# Fitting a minibinder to Mg-protoporphyrin IX methyl transferase

The surface covered by this 70-residue minibinder was a patchwork of helices and loops, with aromatic and aliphatic side chains lying among acidic ones. It belonged to the target, Mg-protoporphyrin IX methyl transferase from Methanomicrobia.

Target sequence: MAESPIFEIFDGLPRQGPGNNKCTEKAFNLLSSLPAGTKILDIGCGVGMQTIHLAKICNDCHITATDIYQPFLDKLMENAVKEGFDDRITTVCASMDDLPFEAGEFDIIWSEGSIFVIGFEKGLNYWKQFLKDEGYIALTESTWFTDEPSSEVLQFWQDCYPDIKSIPDTEKVIMAVGYDLIDRFKLPASTWYDFYSHLEKRVDEISDNYKGNTDAETILSFNRKEIKIFREHPDEYGYTFFILQKNTNK

Starting binder: MTKLQRLDKYIEEIGKKYGKEEDDVNMLKWLARRYSNRPVGKDVVIALLNAFFGLSEEEKEELREILDKD

Backbone model:
């Protein structure tokens, strides 16, 4: 039986973060007046469950899906072929901070749960050039759901992502970068529970192979703490889906 | 080069040095970048690469320098 390497924590999961097709579709339905042949760029797509669902719900869209890990893109295309959407999906292996696209190429940028890799403000600034005038961006970002997070939650987020903001403060950044807010909604806790259910099982499988390994324990305990904190505090923070439009005043 | 680009390049070089499979190196790059911009993430990235490669102390210090510089 093959041993599960420590670095494969997220390999084989249905999604690489919280989300589901219902949330993807809700966000898409908040866009209006899309042109024929709408071009979507999906940044940090993972295995692309949302990519394929976008192709399903928008039969006139073409989706360019990008991630840095080619085997995720290969899995995406394998699934797209099975579902009959491969003629409307193109994959590109690229880093989200060094994208090989033309200025103004896309009508929509899509990014579920990945902008944190380069930072919310930096990503919004850098990606803007690839949007057509008045193009949209739909993305998820971690936000506070309460003005008074518990001390344990505050400490965890200080360690892990200190730039987390309330929804109103996130909206201030959005507007300062040069986007108009179309709408936003909180992802339900069930999207986190579903993701963490798979992640926990994977972490447990890997743990059996690494007992006593201090380096592995560092990685595995971080993931276990993330899961525990959310399960104990699901009302204090989560992902918010933001639907934005590039404004004309840059 | 950006921090992420320097990190990616370093992981590729160490992967070659230790004769590791390309897909494994690419997964390490994907995973390491999730932690590289977090305050405690430096320790997680160092632990990750050490667990897989068995890094020398010099290699750990080179990695710290990459992670410390924007």
């Amino acid at each position: 039986m093959a041993e599960s390497p420590i670095f494969e924590i997220f390999d084989g999961l249905p999604r690489q973060g919280p989300g589901n097709n219902k949330c993807t579709e809700k966000a898409f339905n908040l866009l209006s007046s899309l042109p024929a042949g709408t071009k979507i760029l999906d940044i940090g797509c993972g295995v692309g469950m949302q990519t394929i669902h976008l192709a399903k719900i928008c039969n006139d869209c073409h989706i360019t899906a990008t991630d840095i890990y080619q085997p995720f893109l290969d899995k995406l295309m394998e699934n797209a072929v099975k579902e009959g959407f491969d003629d409307r999906i193109t994959t590109v292996c690229a880093s989200m901070d060094d994208l090989p696209f033309e200025a103004g190429e896309f009508d929509i940028i899509w990014s579920e749960g990945s902008i944190f890799v380069i930072g919310f403000e930096k990503g919004l600034n850098y990606w803007k050039q690839f949007l057509k005038d008045e193009g949209y961006i739909a993305l998820t970002e971690s936000t506070w759901f309460t003005d008074e997070p518990s001390s344990e939650v505050l400490q965890f987020w200080q360690d892990c992502y200190p730039d987390i903001k309330s929804i109103p403060d996130t909206e201030k950044v959005i507007m300062a970068v040069g986007y108009d807010l179309i709408d936003r909604f909180k992802l339900p806790a069930s999207t986190w529970y579903d993701f963490y259910s798979h992640l926990e099982k994977r972490v447990d499988e890997i743990s059996d192979n690494y007992k006593g390994n201090t380096d592995a324990e560092t990685i595995l305990s971080f993931n276990r703490k993330e899961i525990k904190i959310f399960r104990e505090h699901p009302d204090e923070y989560g992902y918010t889906f933001f639907i934005l439009q590039k404004n004309t005043n840059k | 080069m950006t921090k992420l680009q320097r990190l990616d390049k370093y992981i590729e070089e160490i992967g070659k040095k230790y004769g590791k499979e390309e897909d494994d190196v690419n997964m390490l790059k994907w995973l390491a970048r999730r932690y590289s911009n977090r305050p405690v993430g430096k320790d997680v990235v160092i632990a990750l690469l050490n667990a897989f490669f068995g890094l020398s102390e010099e290699e750990k210090e080179e990695l710290r320098e990459i992670l410390d510089k924007d």

Every structure and binding outcome described here was computed, not measured. Each round introduced mutations into the parent, the best binder so far, whose second and third helices made most of the contacts.

## Helix 2 and the turn into helix 3

Round 1 tested D24F/P39R/N50H. Binder Asp24 had rested on target Phe7, near the like charge of Glu8; binder Pro39 had touched target Asp159 and Pro162; and binder Asn50 had hydrogen-bonded to target Asp215. The combination was predicted to be very harmful. The new Phe24 removed the charge repulsion and Arg39 made a backbone hydrogen bond with target Asp159, but His50 lost the bond to target Asp215. That loss may have mattered, although no mutation was isolated.

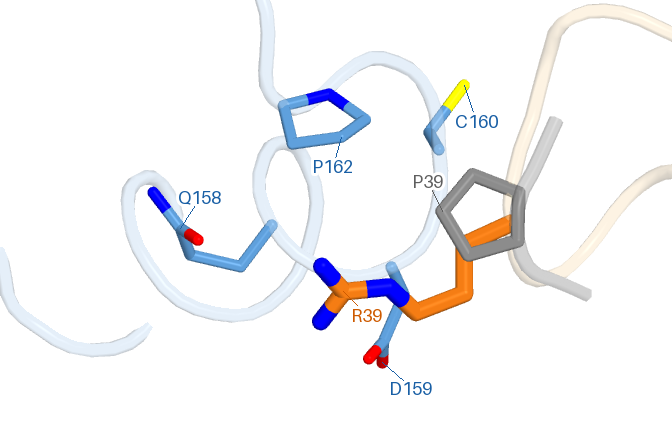
P39R beside target Asp159 and Pro162, with the old side chain gray, the new one orange and target residues blue. Throughout, dashed lines are the polar contacts of just the one model drawn; a bond that most other predictions lack is treated as absent in the text.

Round 2 introduced L4N/W30H/R38L. Binder Leu4 and Arg38 had touched target Asp97 and Cys160, respectively. Binder Trp30 had nestled among target Phe10, Gln16, Ile68, Tyr69 and Phe72 while hydrogen-bonding to Asp67. These mutations were predicted to be severely harmful. The new Asn4 hardly reached the target, Leu38 met target Cys160 and Tyr161, and His30 retained only target Tyr69 and Phe72. Histidine was probably too small to replace the indole, though the other mutations may have contributed.

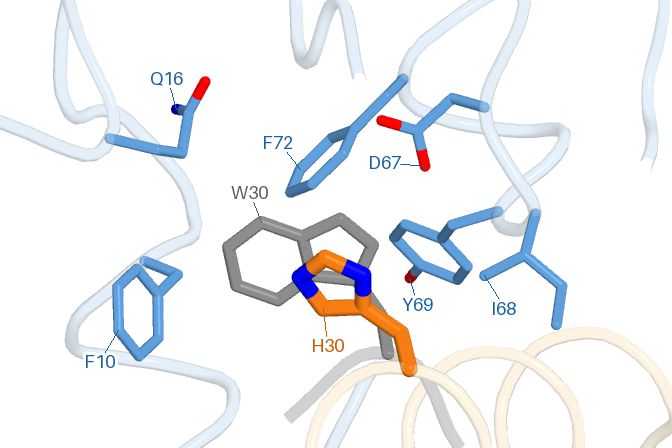
W30H among target Phe10, Asp67, Tyr69 and Phe72.

In round 3, R38K/P39R/A51L replaced the binder's arginine on target Cys160, its proline on target Asp159 and Pro162, and an alanine that just grazed target Ile6 and Asp215. The set was predicted to be helpful and became the parent. Binder Lys38 made little contact, Arg39 hydrogen-bonded to the backbone of target Gln158 and Asp159, and binder Leu51 reached target Ile6, Phe7, Asp215 and Ala216. Leucine plausibly filled a hydrophobic gap, while replacing proline supplied a backbone NH, but this round could not divide the credit.

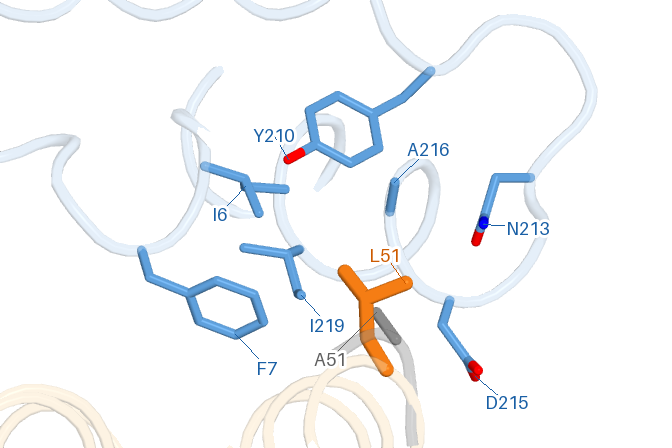
A51L near target Ile6, Phe7, Asp215 and Ala216.

Round 4 made the single mutation Y35F. In the new parent, binder Tyr35 had leaned on target Phe222 and hydrogen-bonded to Asn223. Removing its hydroxyl was predicted to be harmful. The ring still met target Phe222, so the missing hydrogen bond was the likely cost.

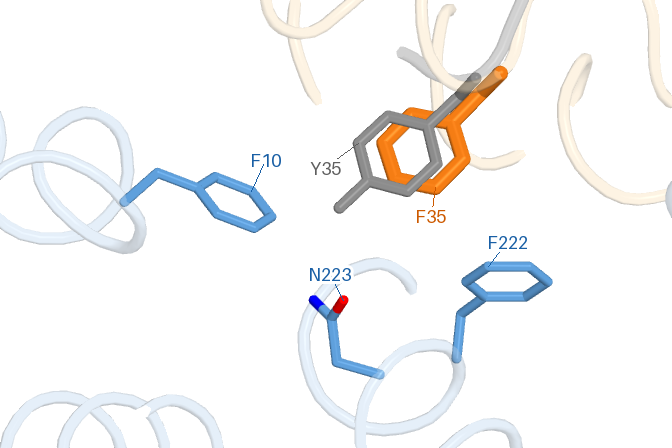
Y35F beside target Phe10, Phe222 and Asn223.

## Around target Phe7 and the helix bearing Asp215

Round 5 combined L4Y/A47I/F52Y. Binder Leu4 had contacted target Asp97, Val117 and Ile118; binder Ala47 had faced target Asp215, Thr218 and Ile219; and binder Phe52 had covered target Phe7. Together, the mutations were predicted to be very harmful. The new Tyr4 bonded to the backbone of target Val117 and Tyr52 stayed on target Phe7, but Ile47 lost target Thr218. Binder Asn50 also left target Asp215, suggesting that extra bulk had displaced helix 3.

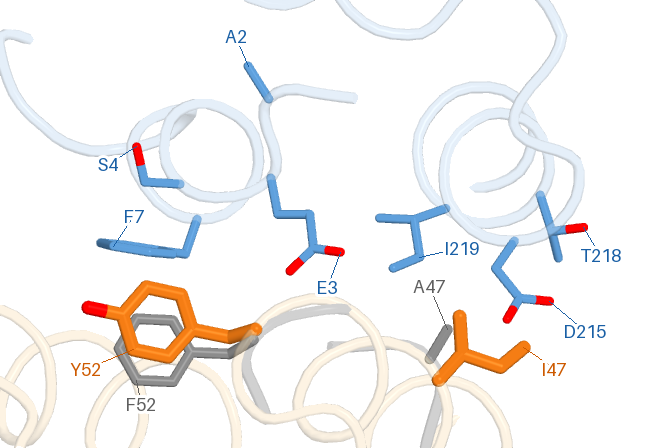
A47I and F52Y with target Phe7, Asp215, Thr218 and Ile219.

M27Y/K29Y/R34V followed in round 6. Binder Met27 had lain against target Phe7 and Tyr69, and binder Lys29 against target Ile68; binder Arg34 had touched target Phe10 and bonded to the backbone of Gln16. The predicted effect was harmful. Although the new Tyr27 added a hydrogen bond to the backbone of target Phe7, Tyr29 only brushed target Ile68 and Val34 kept only target Phe10. Losing the reach of two long, basic side chains may have outweighed the gain.

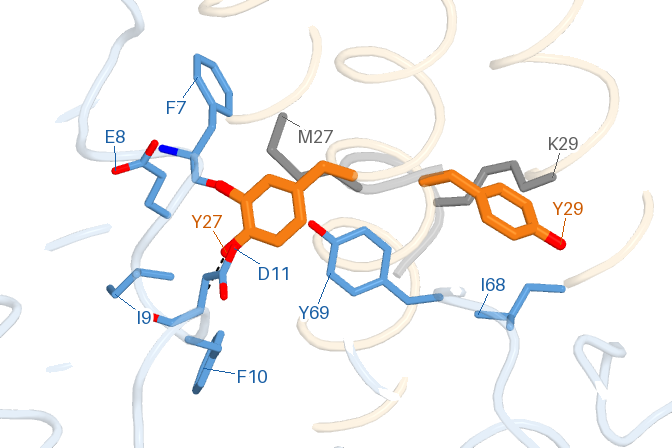
M27Y and K29Y near target Phe7, Ile68 and Tyr69.

Round 7, L4F/R39A/A47Y, changed the binder's leucine on target Asp97, Val117 and Ile118, its arginine on target Gln158 and Asp159, and its alanine on target Asp215, Thr218 and Ile219. It was predicted to be strongly harmful. Binder Phe4 lost target Asp97, and binder Ala39 lost the bond to target Gln158. Binder Tyr47 kept alanine's partners, but neighbouring Asn50 no longer nestled against target Asp215, perhaps another sign of crowding.

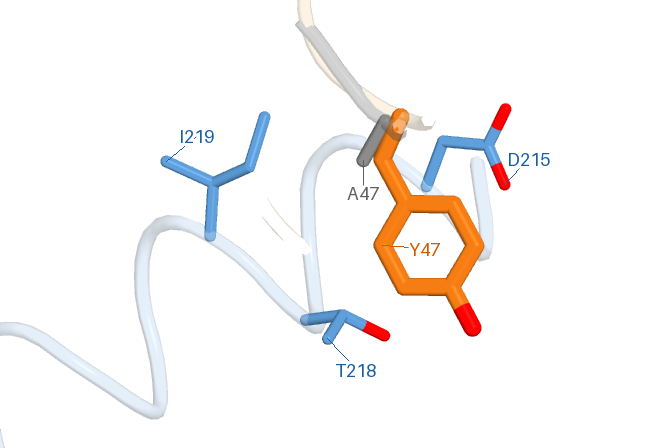
A47Y against target Asp215, Thr218 and Ile219.

Round 8 tried M27F/L48I/L51Y. All three old side chains had touched target Phe7; the methionine had also met target Tyr69, binder Leu48 target Ile219, and binder Leu51 target Ile6, Asp215 and Ala216. The trio was predicted to be very harmful. Binder Phe27 added target Ile6, but Ile48 and Tyr51 both left target Phe7, the tyrosine extending toward target Pro5, Tyr210 and Asn213. Binder Trp30 also lost its bond to target Asp67. The rearranged hydrophobic cluster probably fitted less well.

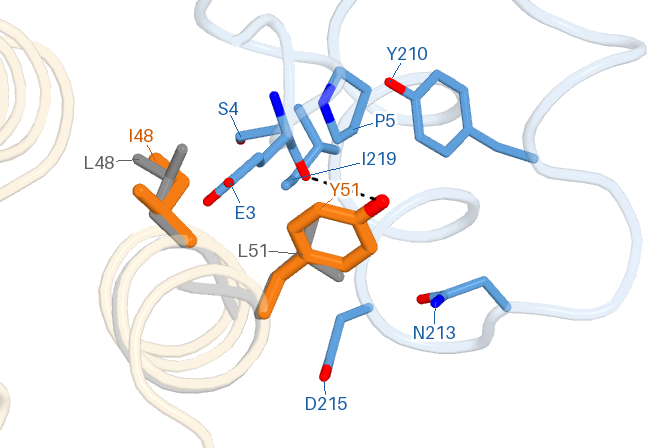
L51Y and L48I with target Pro5, Tyr210, Asn213 and Ile219.

In round 9, M27F/V40H/A47I revisited binder Met27, on target Phe7 and Tyr69, and binder Ala47, on target Asp215, Thr218 and Ile219. Binder Val40 had touched target Asp159, Cys160 and Phe222. The prediction was again strongly harmful. The new Phe27 added target Glu8 and Asp11, His40 contacted only target Asp159, with an extra hydrogen bond, and Ile47 kept its partners. As in round 5, which shared A47I, binder Val44 left target Phe222 and binder Asn50 lost its hydrogen bond, making isoleucine a suspect without isolating it.

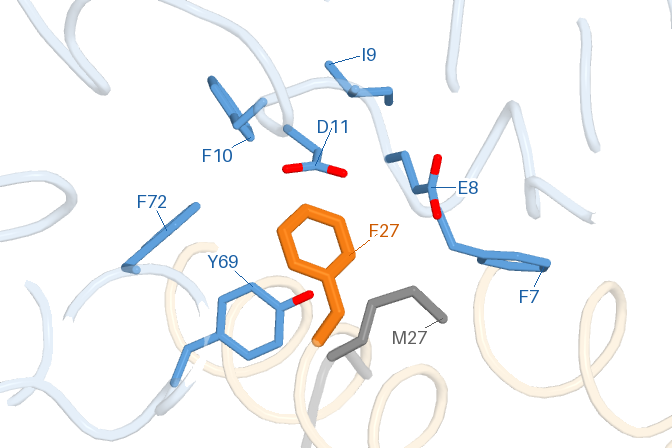
M27F among target Phe7, Glu8, Asp11 and Tyr69.

Round 10 tested L51A alone, removing the binder's leucine from target Ile6, Phe7, Asp215 and Ala216. This reversion was predicted to be harmful. Alanine scarcely reached the patch, supporting the idea that leucine's hydrophobic bulk had contributed in round 3.

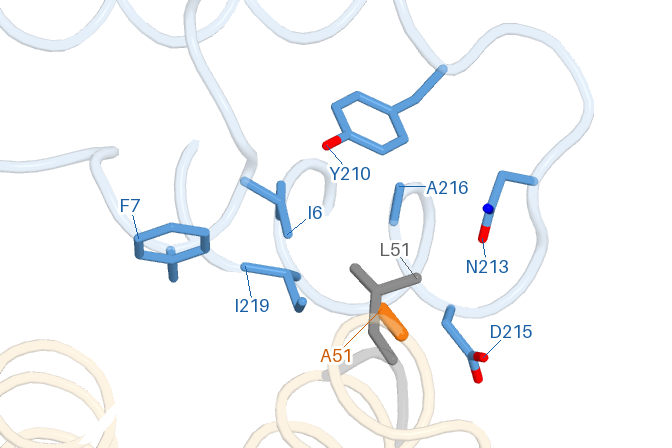
L51A near target Ile6, Phe7, Asp215 and Ala216.

Binder Leu48, which had bridged target Phe7 and Ile219, received L48Q in round 11. Glutamine was predicted to be harmful. It touched target Ile6 and Ile219 but left Phe7, while binder Leu51 lost both target Ile6 and Phe7. A polar amide probably unsettled this oily cluster.

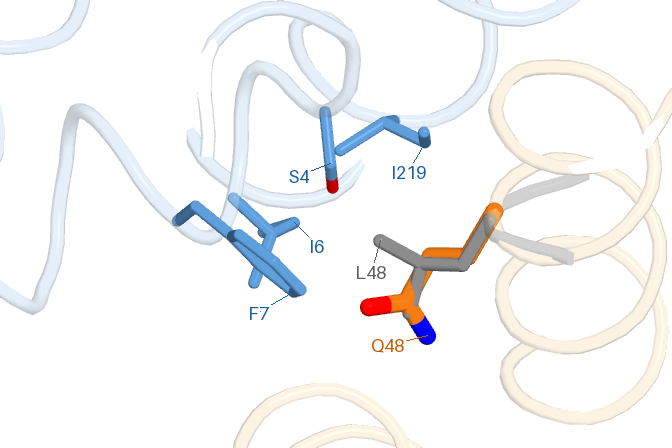
L48Q beside target Ile6, Phe7 and Ile219.

## The patch at target Val117

Round 12 isolated L4F, where the binder's leucine had contacted target Asp97, Val117 and Ile118. It was predicted to be harmless but brought no gain, so the parent stayed. Phenylalanine retained target Val117 and Ile118, suggesting that either hydrophobic side chain sufficed. Round 7's penalty therefore probably involved R39A, A47Y or both.

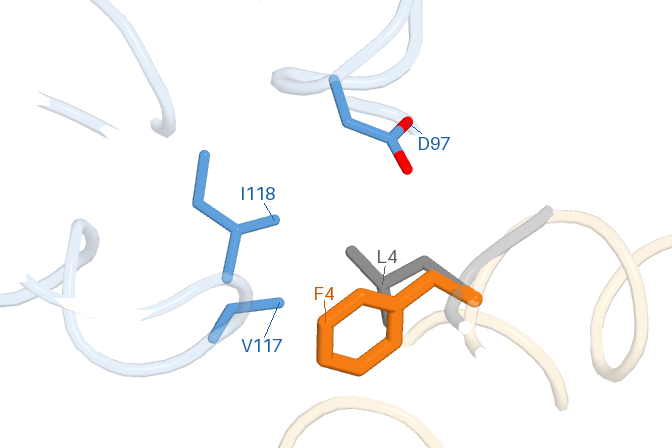
L4F with target Asp97, Val117 and Ile118.

## Target Phe222, Asp159 and the interface rim

In round 13, V44K replaced a binder valine seated against target Ile219 and Phe222. The mutation was predicted to be harmful. Lysine kept only target Phe222, and binder Tyr35 lost its bond to target Asn223. A charge without an acidic partner probably suited this nonpolar spot poorly.

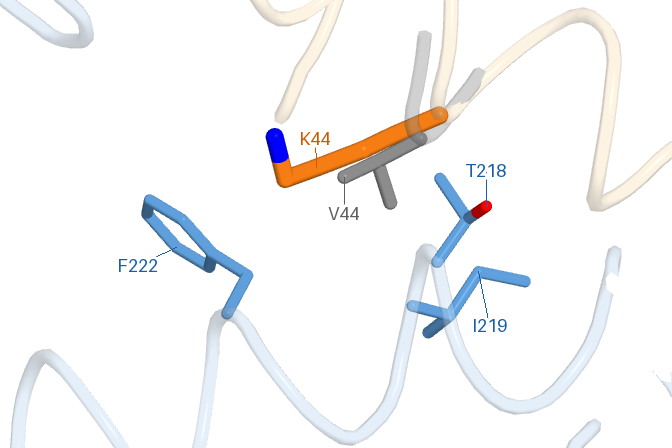
V44K near target Thr218, Ile219 and Phe222.

Round 14 tested V40K. Binder Val40 had touched target Asp159, Cys160 and Phe222, sharing a backbone hydrogen bond with the aspartate. This lysine was predicted to be helpful and was carried forward. It gave up target Cys160 and Phe222 but kept the backbone bond and added a salt bridge to Asp159. Elsewhere, binder Lys38 met target Phe222 and binder Arg34 paired with target Glu226. Having a carboxylate within reach likely distinguished this lysine from the previous one.

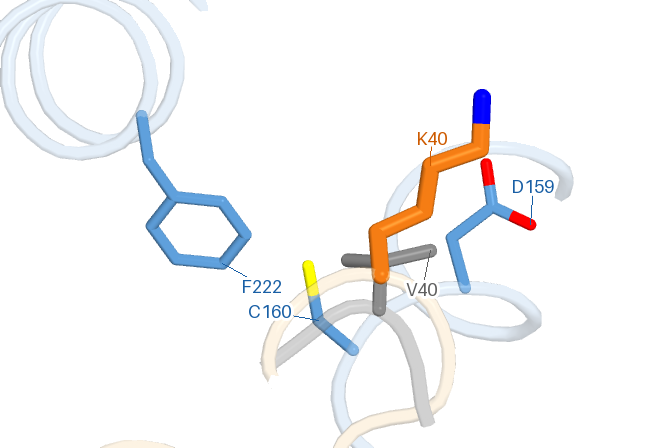
V40K beside target Asp159, Cys160 and Phe222.

Round 15 applied D23A to a binder aspartate lying against target Pro71. The mutation was predicted to be harmless, with no advantage, and was not kept. Alanine merely skimmed target Tyr69, so the original contact seemed dispensable.

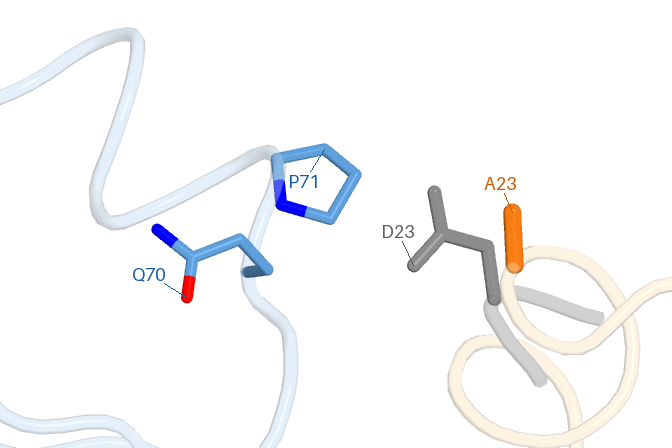
D23A near target Gln70 and Pro71.

Round 16 introduced G41P early in helix 3, where the binder's glycine had made only glancing contact with target Asp159 and Phe222. Proline was predicted to be harmful. It settled against target Cys160 and Phe222, but binder Asn37 lost its bond to target Val117, and binder Lys38 and Arg39 lost packing against the target. The rigid ring may have distorted the adjoining turn.

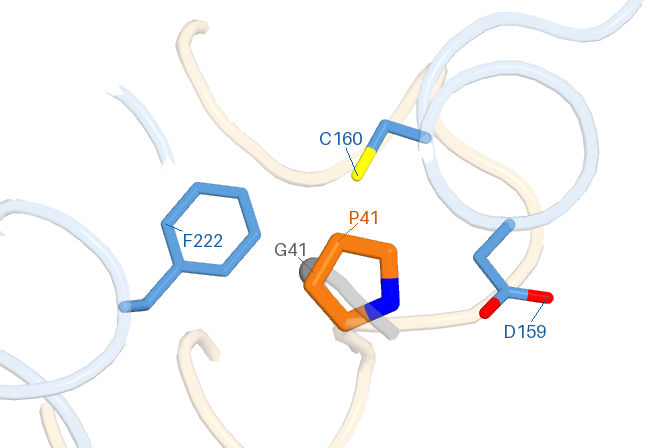
G41P with target Asp159, Cys160 and Phe222.

## The whole interface

The best design came from round 14 and carried R38K/P39R/V40K/A51L. It was predicted to be far better than the starting binder, with a confidently modelled interface.

Final binder: MTKLQRLDKYIEEIGKKYGKEEDDVNMLKWLARRYSNKRKGKDVVIALLNLFFGLSEEEKEELREILDKD

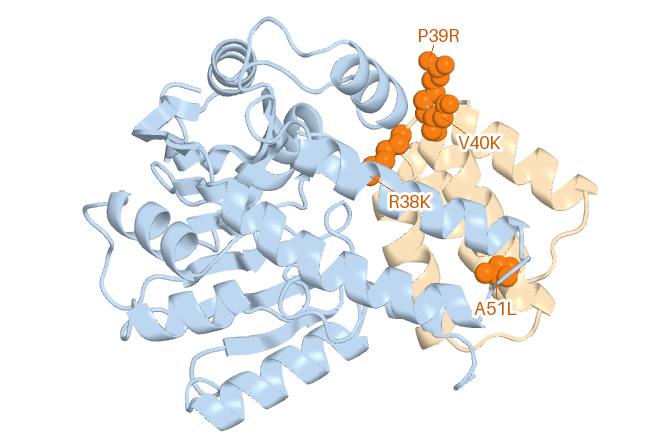
The final complex, with the target pale blue, the binder pale orange and the R38K/P39R/V40K/A51L side chains as orange spheres.

The predictions favored hydrophobic coverage of target Ile6, Phe7, Ile219 and Phe222 by binder Val44, Leu48 and Leu51. They also favored polar groups with specific partners: binder Tyr35's hydroxyl for target Asn223, and binder Lys40's charge for target Asp159. Less directly, since these positions changed only in combinations, they supported the binder's large Trp30, long basic Arg34 and Arg39, small Ala47 and hydrogen-bonding Asn50.

The binder tolerated phenylalanine at position 4 and alanine at 23. The predictions argued against lysine at 44, glutamine at 48, alanine at 51, phenylalanine at 35, proline at 41 and, more tentatively, bulky side chains at 47.